The target is a DUF3558 family protein from Rhodococcus gannanensis, or possibly one domain of it.

Target sequence: MVAGFVFTSVLLVGCGTETVSGEAVGAPESASAGSGPFDGCVGIPDEALAAAGLDPTKKAPDEESGTLGWTICTVEGDGVYLMIAGTDMTLDGVRADSLTIDHRDVEVAGRLAVQHRRLYDTVEESCILAFGSAQGVTMLRLDAKLSNSDPGDLCLSLSDRAVGLVPYLPS

The site spans several strands and their neighboring loops and helices. It mixes hydrophobic residues, such as W70, I72 and M83, with charged ones, such as E76, D97 and R141.

The binder is a 115-residue nanobody, numbered sequentially rather than by an antibody scheme.

Starting sequence: EVQLVESGGGLVQAGESLRLSCAASGSSSIIGMGGWYRQPPGKQREGVAAITLSGETDYAESVKGRFAISKANAKNTVYLQMNSLRPEDTAVYYCKVTGITGAYWGQGTQVTVSS

Computed backbone of the complex, before any changes:
């Protein structure tokens, strides 16, 4: 008579396939041609930006950002702006930034990102995904235009747009 | 750190104009996307105008055609020209600059439009 010990077998124990570890996803070699922070105006093809719902004819590099070690590209879309920013920091530095809130580890196109937003912004004003690599951090920030009266959840919108952009980010 | 200082607010009559200035200090590379917000008495803060790095502008419908945002990158300054002012434009006006590492707000400047 062996009927009493089966109750403990119902618990979810040791399913290692649900643990998100930073497993190395095989990125193509030589993802970045130059040295320094990633430049989204150069490193992301126009057709990828267009497929993400952005207008590549409205790319604008920030020529002054290099003095702080940032490389910034802003691209307009319908009702939104996307900022693509590269820098030498780490993901831990992003998590420790006191001017941002709602930090969450998420996965976009098979890559770990830190989703967050600026301290004073609502989810309808902006959302940020930060990706780590050997070259530092690349941030994608989606901002809603003021003329966009019903932008919805920008973190969902950003994640959808980023799926086609992530393959071009440094790994 | 970045500090924003607004100036140019005051008391005016309906139909008159004011020009607000927002000077940024502490970093010359922080002037990215600039904006103006306002908080009317007893109401929530609302967006008024925004300007991008490339200089494209965006306005709330209630001010479109009357207000104009501009910037002078060499001076780290964002401006708001407010024409044809109405009593409903009475508010504390705040400058916001969205920089590389975060967003910064000014202390606000009072604009009062009497009828």
């Amino acid at each position: 008579m062996v009927a009493g010990f089966v109750f403990t077998s119902v618990l979810l124990v040791g399913c290692g396939t649900e643990t998100v570890s930073g497993e190395a996803v095989g990125a193509p070699e030589s993802a970045s041609a130059g040295s320094g922070p990633f430049d989204g105006c150069v490193g992301i093809p126009d057709e990828a930006l267009a497929a993400a719902g952005l207008d590549p004819t409205k790319k604008a590099p920030d020529e002054e950002s290099g003095t702080l070690g940032w490389t910034i590209c802003t691209v307009e879309g319908d009702g939104v702006y996307l900022m693509i920013a590269g820098t030498d920091m780490t993901l831990d530095g992003v998590r420790a930034d006191s001017l941002t809130i709602d930090h969450r580890d998420v996965e976009v196109a098979g890559r770990l990102a830190v989703q967050h937003r600026r301290l004073y912004d609502t989810v309808e004003e902006s959302c940020i995904l930060a990706f780590g690599s050997a070259q530092g951090v690349t941030m994608l920030r989606l901002d809603a235009k003021l003329s966009n009266s019903d932008p919805g959840d920008l973190c969902l919108s950003l994640s959808d747009r980023a799926v086609g952009l992530v393959p071009y980010l440094p790994s | 750190e970045v500090q924003l200082v607004e100036s140019g607010g005051g008391l005016v009559q309906a139909g008159e104009s004011l020009r607000l200035s927002c000077a940024a200090s502490g970093s010359s590379s922080i002037i990215g996307m600039g904006g103006w917000y306002r908080q009317p008495p007893g109401k929530q803060r609302e967006g008024v105008a925004a300007i991008t790095l490339s200089g494209e502008t965006d306005y709330a419908e209630s001010v479109k055609g009357r207000f104009a945002i501009s910037k002078a990158n060499a001076k780290n300054t964002v401006y708001l020209q407010m024409n044809s002012l109405r009593p409903e434009d009475t508010a504390v006006y705040y400058c916001k600059v969205t920089g590389i590492t975060g967003a910064y707000w000014g202390q606000g400047t009072q604009v009062t439009v009497s009828s």

All structures and effects on binding described here come from a prediction model, not from laboratory experiments. Each round changes the working design, the best one so far. This is initially the starting design, which the model cannot place on the target with confidence.

## Round 1: T101S

What happens when T101S removes a methyl group from the binder's CDR3?

Result: The change is expected to hurt. Neither version has a reliable pose, so contacts cannot explain the difference. T101 stays.

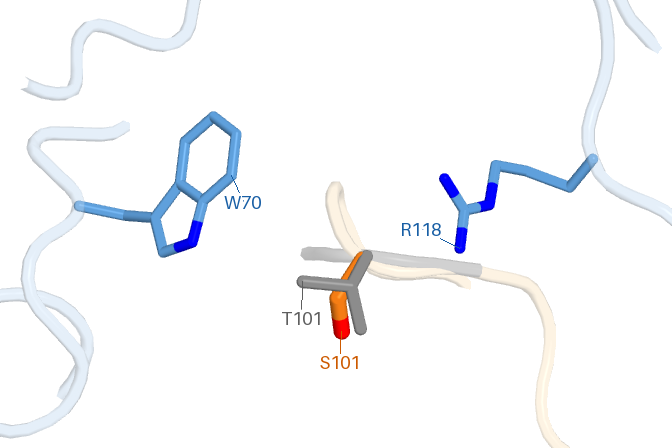
T101S is shown near target W70 and R118, with the old side chain gray, the new one orange and target residues blue. Each close-up shows one of several predicted models, with close polar atoms joined by dashes; the description keeps to bonds found in a majority of the models.

## Round 2: I30P and L53G

How does the binder fare with I30P in CDR1 and L53G in CDR2?

Result: Predicted affinity rises sharply, and both changes enter the working design. A credible pose emerges, with binder P30 against target W70 and I72, and a backbone-to-backbone hydrogen bond between binder G53 and target E63. Proline may stiffen one loop while glycine lets the other approach closely, but this round cannot separate their effects.

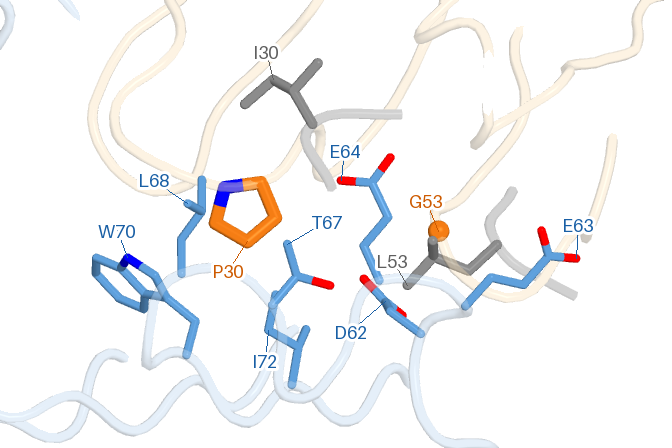
I30P and L53G are shown with target D62, E63, E64, W70 and I72.

## Round 3: T101D

What does a negative charge in CDR3, introduced by T101D, do?

Result: It is predicted to be severely damaging. Binder T101 hydrogen-bonds to target D97 and rests against target T100 and M139, whereas the aspartate version has no dependable pose. Repulsion from D97 and the cost of burying a charge are plausible causes. The change is dropped.

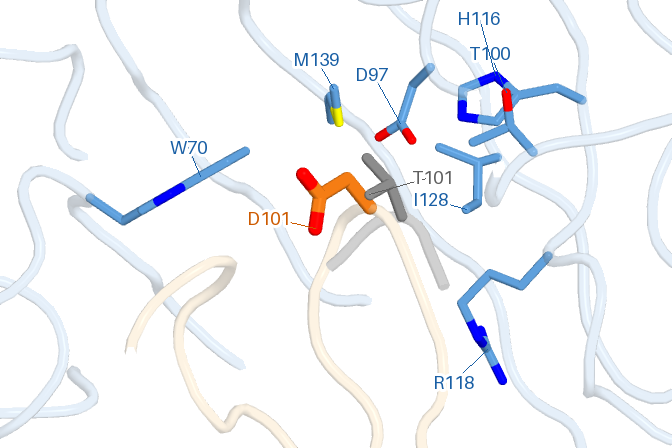
T101D is shown with target D97, T100 and M139.

## Round 4: G32W, T57L and G102D

What follows from enlarging a residue in each CDR with G32W, T57L and G102D?

Result: Predicted affinity stays about level, and none is kept. The old residues only graze the target. Now W32 lies against target I72, T74, M83, R141 and D143, L57 makes a backbone hydrogen bond to target Y81, and D102 meets target L99. However, binder D58 loses its hydrogen bonds to target S147, so gains and losses may cancel.

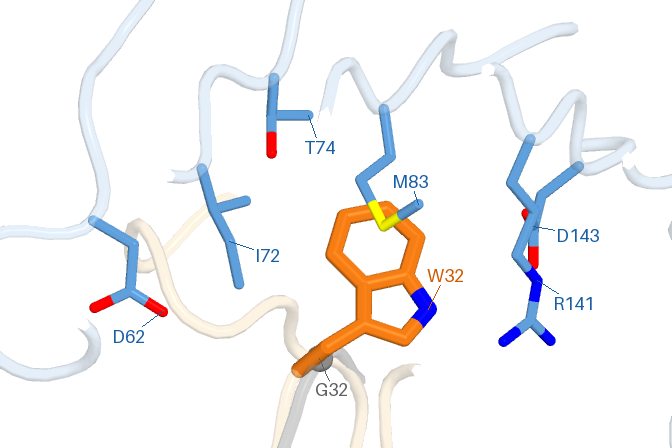
G32W is shown with target I72, T74, M83, R141 and D143.

## Round 5: I100F

How does an aromatic ring in CDR3, from I100F, compare with isoleucine?

Result: The binder is predicted to bind more tightly, and F100 joins the working design. Isoleucine contacts target W70, I72 and M83. Phenylalanine keeps all three and also reaches A85, M139 and R141. The larger, flat ring probably fills this mostly hydrophobic pocket more completely.

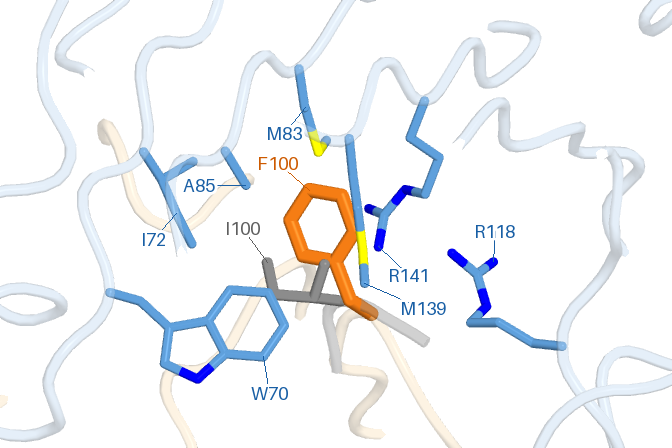
I100F is shown with target W70, I72, M83, A85, M139 and R141.

## Round 6: E56F

What is the effect of trading an acid for a ring in CDR2 with E56F?

Result: The change is predicted to boost binding greatly and is carried forward. Binder E56 touches target Y81 and sits close to the like charge of target E76. F56 instead spreads across target K58, K59, A60, T74 and Y81. It likely both relieves repulsion and buries more surface, since lysine's long carbon chain can support a ring.

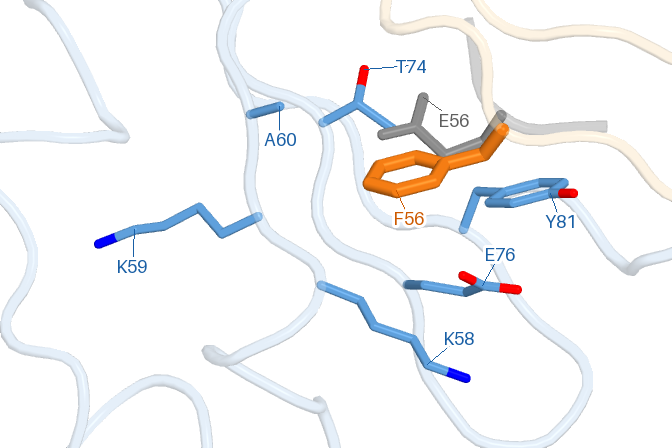
E56F is shown with target K58, K59, A60, T74, E76 and Y81.

## Round 7: G99P

How does CDR3 respond when G99P constrains its backbone?

Result: Proline is predicted to be tolerated, without gain, so G99 stays. Glycine's backbone hydrogen-bonds to target R118 and R141, while proline's keeps only the R141 bond. Elsewhere, binder Y37 and K96 gain polar contacts with target E125, and binder S54 loses bonds to target A60 and T74. These shifts may offset one another.

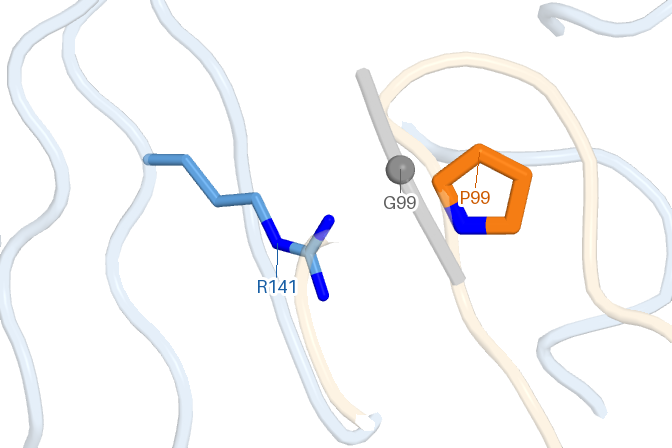
G99P is shown with target R141.

## Round 8: Y59F

Does removing a hydroxyl from CDR2 with Y59F matter?

Result: Predicted affinity is essentially unchanged. Either ring only brushes target L146 and S147, so the hydroxyl appears to contribute little. The working design keeps Y59.

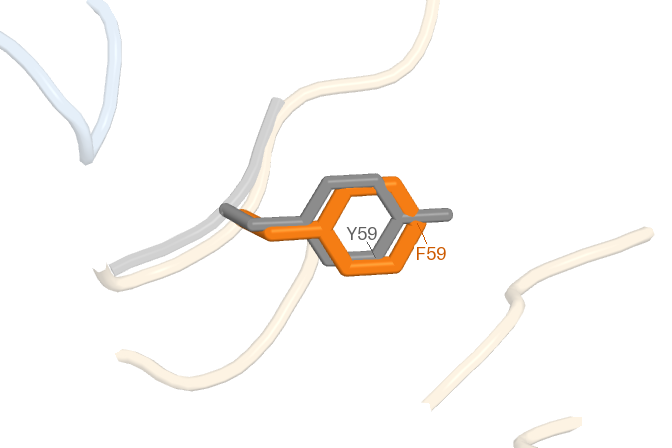
Y59F is shown with no target residue close enough to draw.

## Round 9: P30I

What happens when P30I restores the original CDR1 residue?

Result: The reversal is predicted to be tolerated, though it is not adopted. Proline nestles against target L68, W70 and I72, while isoleucine only skims target E64. The contacts do not explain why this costs so little. It hints that L53G drove the gain in round 2, although the binder has changed since then.

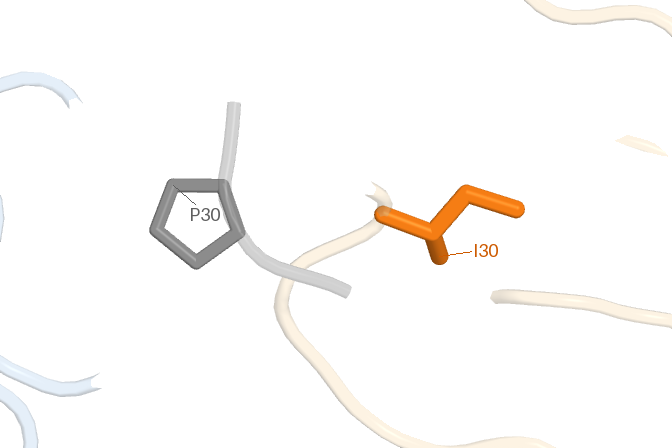
P30I is shown with the old binder laid onto the new pose and no target residue close enough to draw.

## Round 10: G53S and T101L

What do G53S in CDR2 and T101L in CDR3 do together?

Result: The pair is expected neither to help nor to hurt, and is set aside. Binder G53 bonds to the backbone of target E63, whereas S53 touches and hydrogen-bonds to target D62. Binder T101 by now leans on target W70, and leucine adds target M89 and T100. A small polar residue seems acceptable at 53 and a hydrophobic one at 101, unless opposing effects cancel.

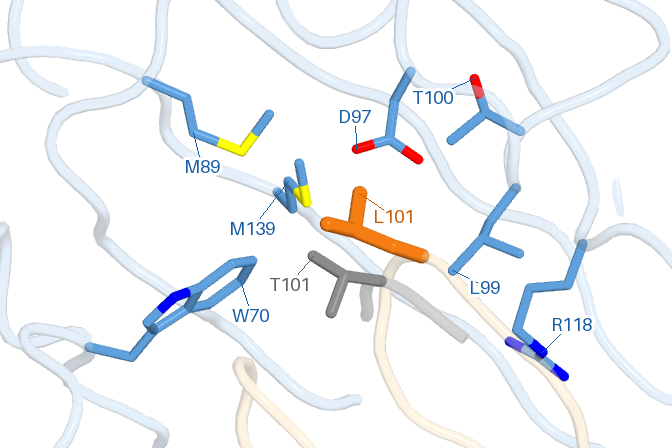
T101L is shown with target W70, M89, T100 and M139.

## Round 11: D58T

What comes of removing a negative charge from CDR2 with D58T?

Result: Predicted affinity falls steeply, so D58 stays. The aspartate lies against target K145 and L146, hydrogen-bonding to the backbone of L146 and S147 and to the S147 side chain. With threonine, the pose becomes uncertain. A carboxylate probably grips this loop in a way that a single hydroxyl cannot.

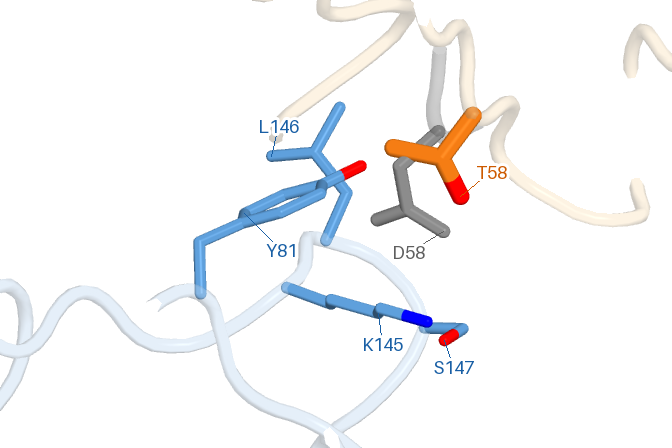
D58T is shown with target Y81, K145, L146 and S147.

## Round 12: A50L and Y59G

How does CDR2 take one larger and one smaller residue, A50L and Y59G?

Result: Both together are predicted to be tolerated, and the working design stands. Leucine contacts target L146 just as alanine does, while glycine, like tyrosine, stays marginal to the interface. As in round 8, binder position 59 seems to ask little of its side chain.

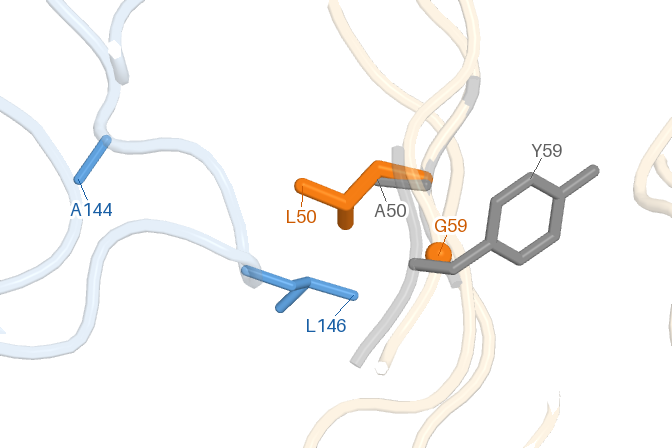
A50L and Y59G are shown with target A144 and L146.

## Round 13: F100E

What happens when F100E puts an acid in CDR3, near target R141?

Result: The binder is predicted to bind more weakly, and F100 stays. Glutamate forms a salt bridge with R141 and still touches target W70, I72 and A85, but loses the ring's contacts with M83 and M139. The charge pair apparently cannot repay the lost packing and the cost of taking a carboxylate out of water.

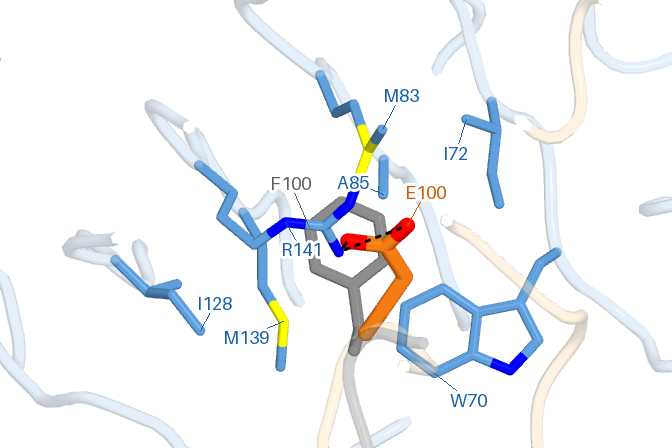
F100E is shown with target W70, I72, M83, A85, M139 and R141.

## Round 14: S29R, G99R and Y104W

What does added bulk do, with S29R in CDR1 and G99R and Y104W in CDR3?

Result: Predicted affinity hardly moves, and none is retained. Binder S29 and Y104 make only glancing contacts, whereas R29 rests on target T67 and L68, and W104 on target L99. R99 keeps glycine's backbone bonds to target R118 and R141 and adds contact with target E64. Binder P30, M33 and T52 each lose a contact, possibly balancing these additions.

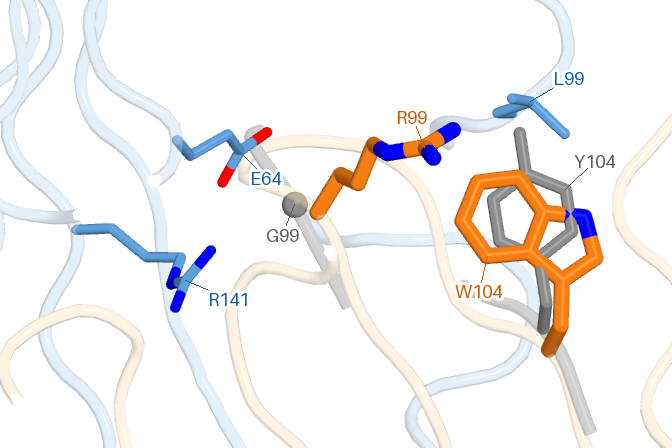
G99R and Y104W are shown with target E64, L99 and R141.

## Round 15: A50H and F100L

How does the design fare with A50H in CDR2 and F100L in CDR3?

Result: The pair is predicted to diminish binding and is discarded. Histidine contacts target L146, as alanine does. Leucine keeps target W70, I72 and A85 but no longer reaches M83, M139 or R141. Rounds 5 and 13 make the missing ring the likelier cause, though histidine may contribute.

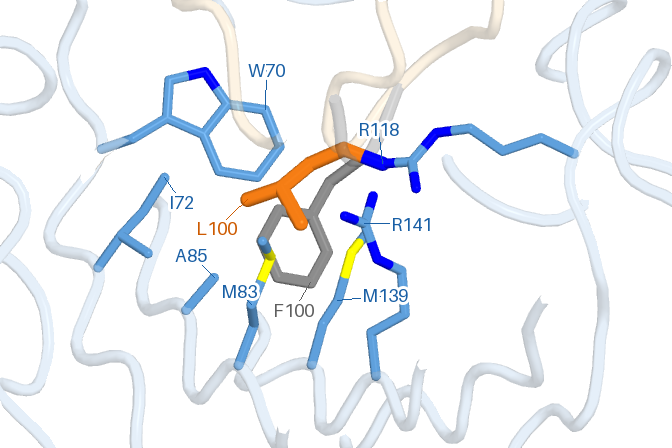
F100L is shown with target W70, I72, M83, A85, M139 and R141.

## Round 16: G32V, T98S and T101M

What is the combined effect of G32V in CDR1 and T98S and T101M in CDR3?

Result: The combination is predicted to be advantageous and becomes the working design. Binder G32 only grazes target D62, while valine settles against target I72 and M83. S98 preserves threonine's hydrogen bond to target R141. M101 extends threonine's contact with target W70 to target M89, V94, D97, T100 and M139. Fuller hydrophobic packing is a plausible reason, but no single change can be credited.

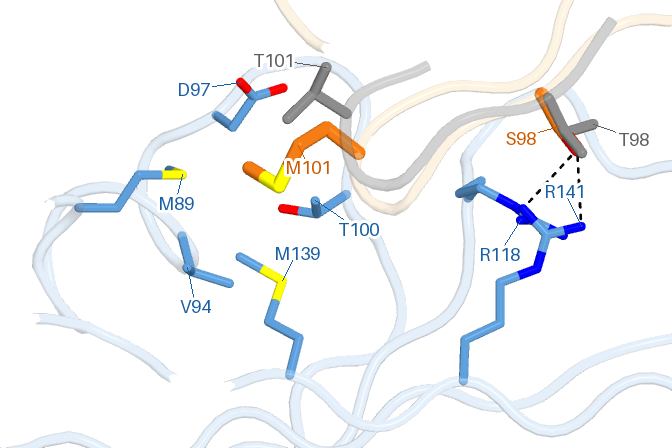
T101M and T98S are shown with target M89, V94, D97, T100, M139 and R141.

## The resulting design

The best design overall comes from round 16 and carries I30P, G32V, L53G, E56F, T98S, I100F and T101M. It has a confidently modelled interface and is predicted to bind far more tightly than the starting design.

Final sequence: EVQLVESGGGLVQAGESLRLSCAASGSSSPIVMGGWYRQPPGKQREGVAAITGSGFTDYAESVKGRFAISKANAKNTVYLQMNSLRPEDTAVYYCKVSGFMGAYWGQGTQVTVSS

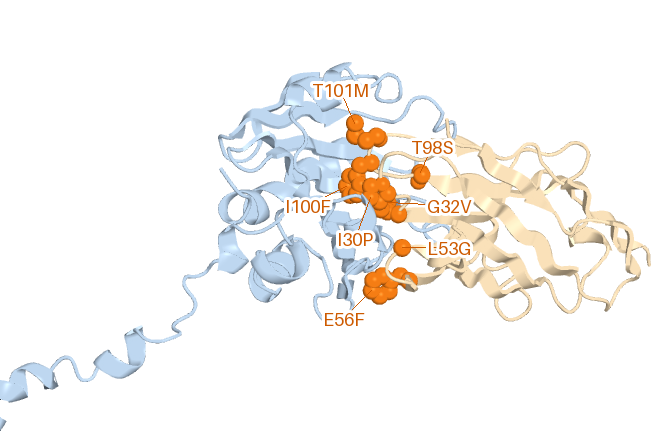
The whole final complex is shown with the target pale blue, the binder pale orange and side chains that differ from the start as orange spheres.

## What this target wants

The predictions favor three main anchors on the binder. Position 100 prefers phenylalanine, which fills the pocket formed by target W70, I72, M83, A85, M139 and R141. Position 56 prefers phenylalanine to glutamate beside target K58, K59, A60, E76 and Y81. Position 58 needs its aspartate against the target loop from K145 to S147, judging from the one substitute tried.

Around these anchors, the predictions lean toward a small residue at binder position 53, valine at 32 and methionine at 101, though each was tested only alongside other changes. Positions 30, 59 and 99 accept quite different side chains.

The things to avoid are acids at binder positions 56, 100 and 101, and giving up the ring at 100 or the carboxylate at 58. Extra bulk or a new salt bridge does not by itself raise predicted affinity. The model favors side chains that match the target's local shape and chemistry.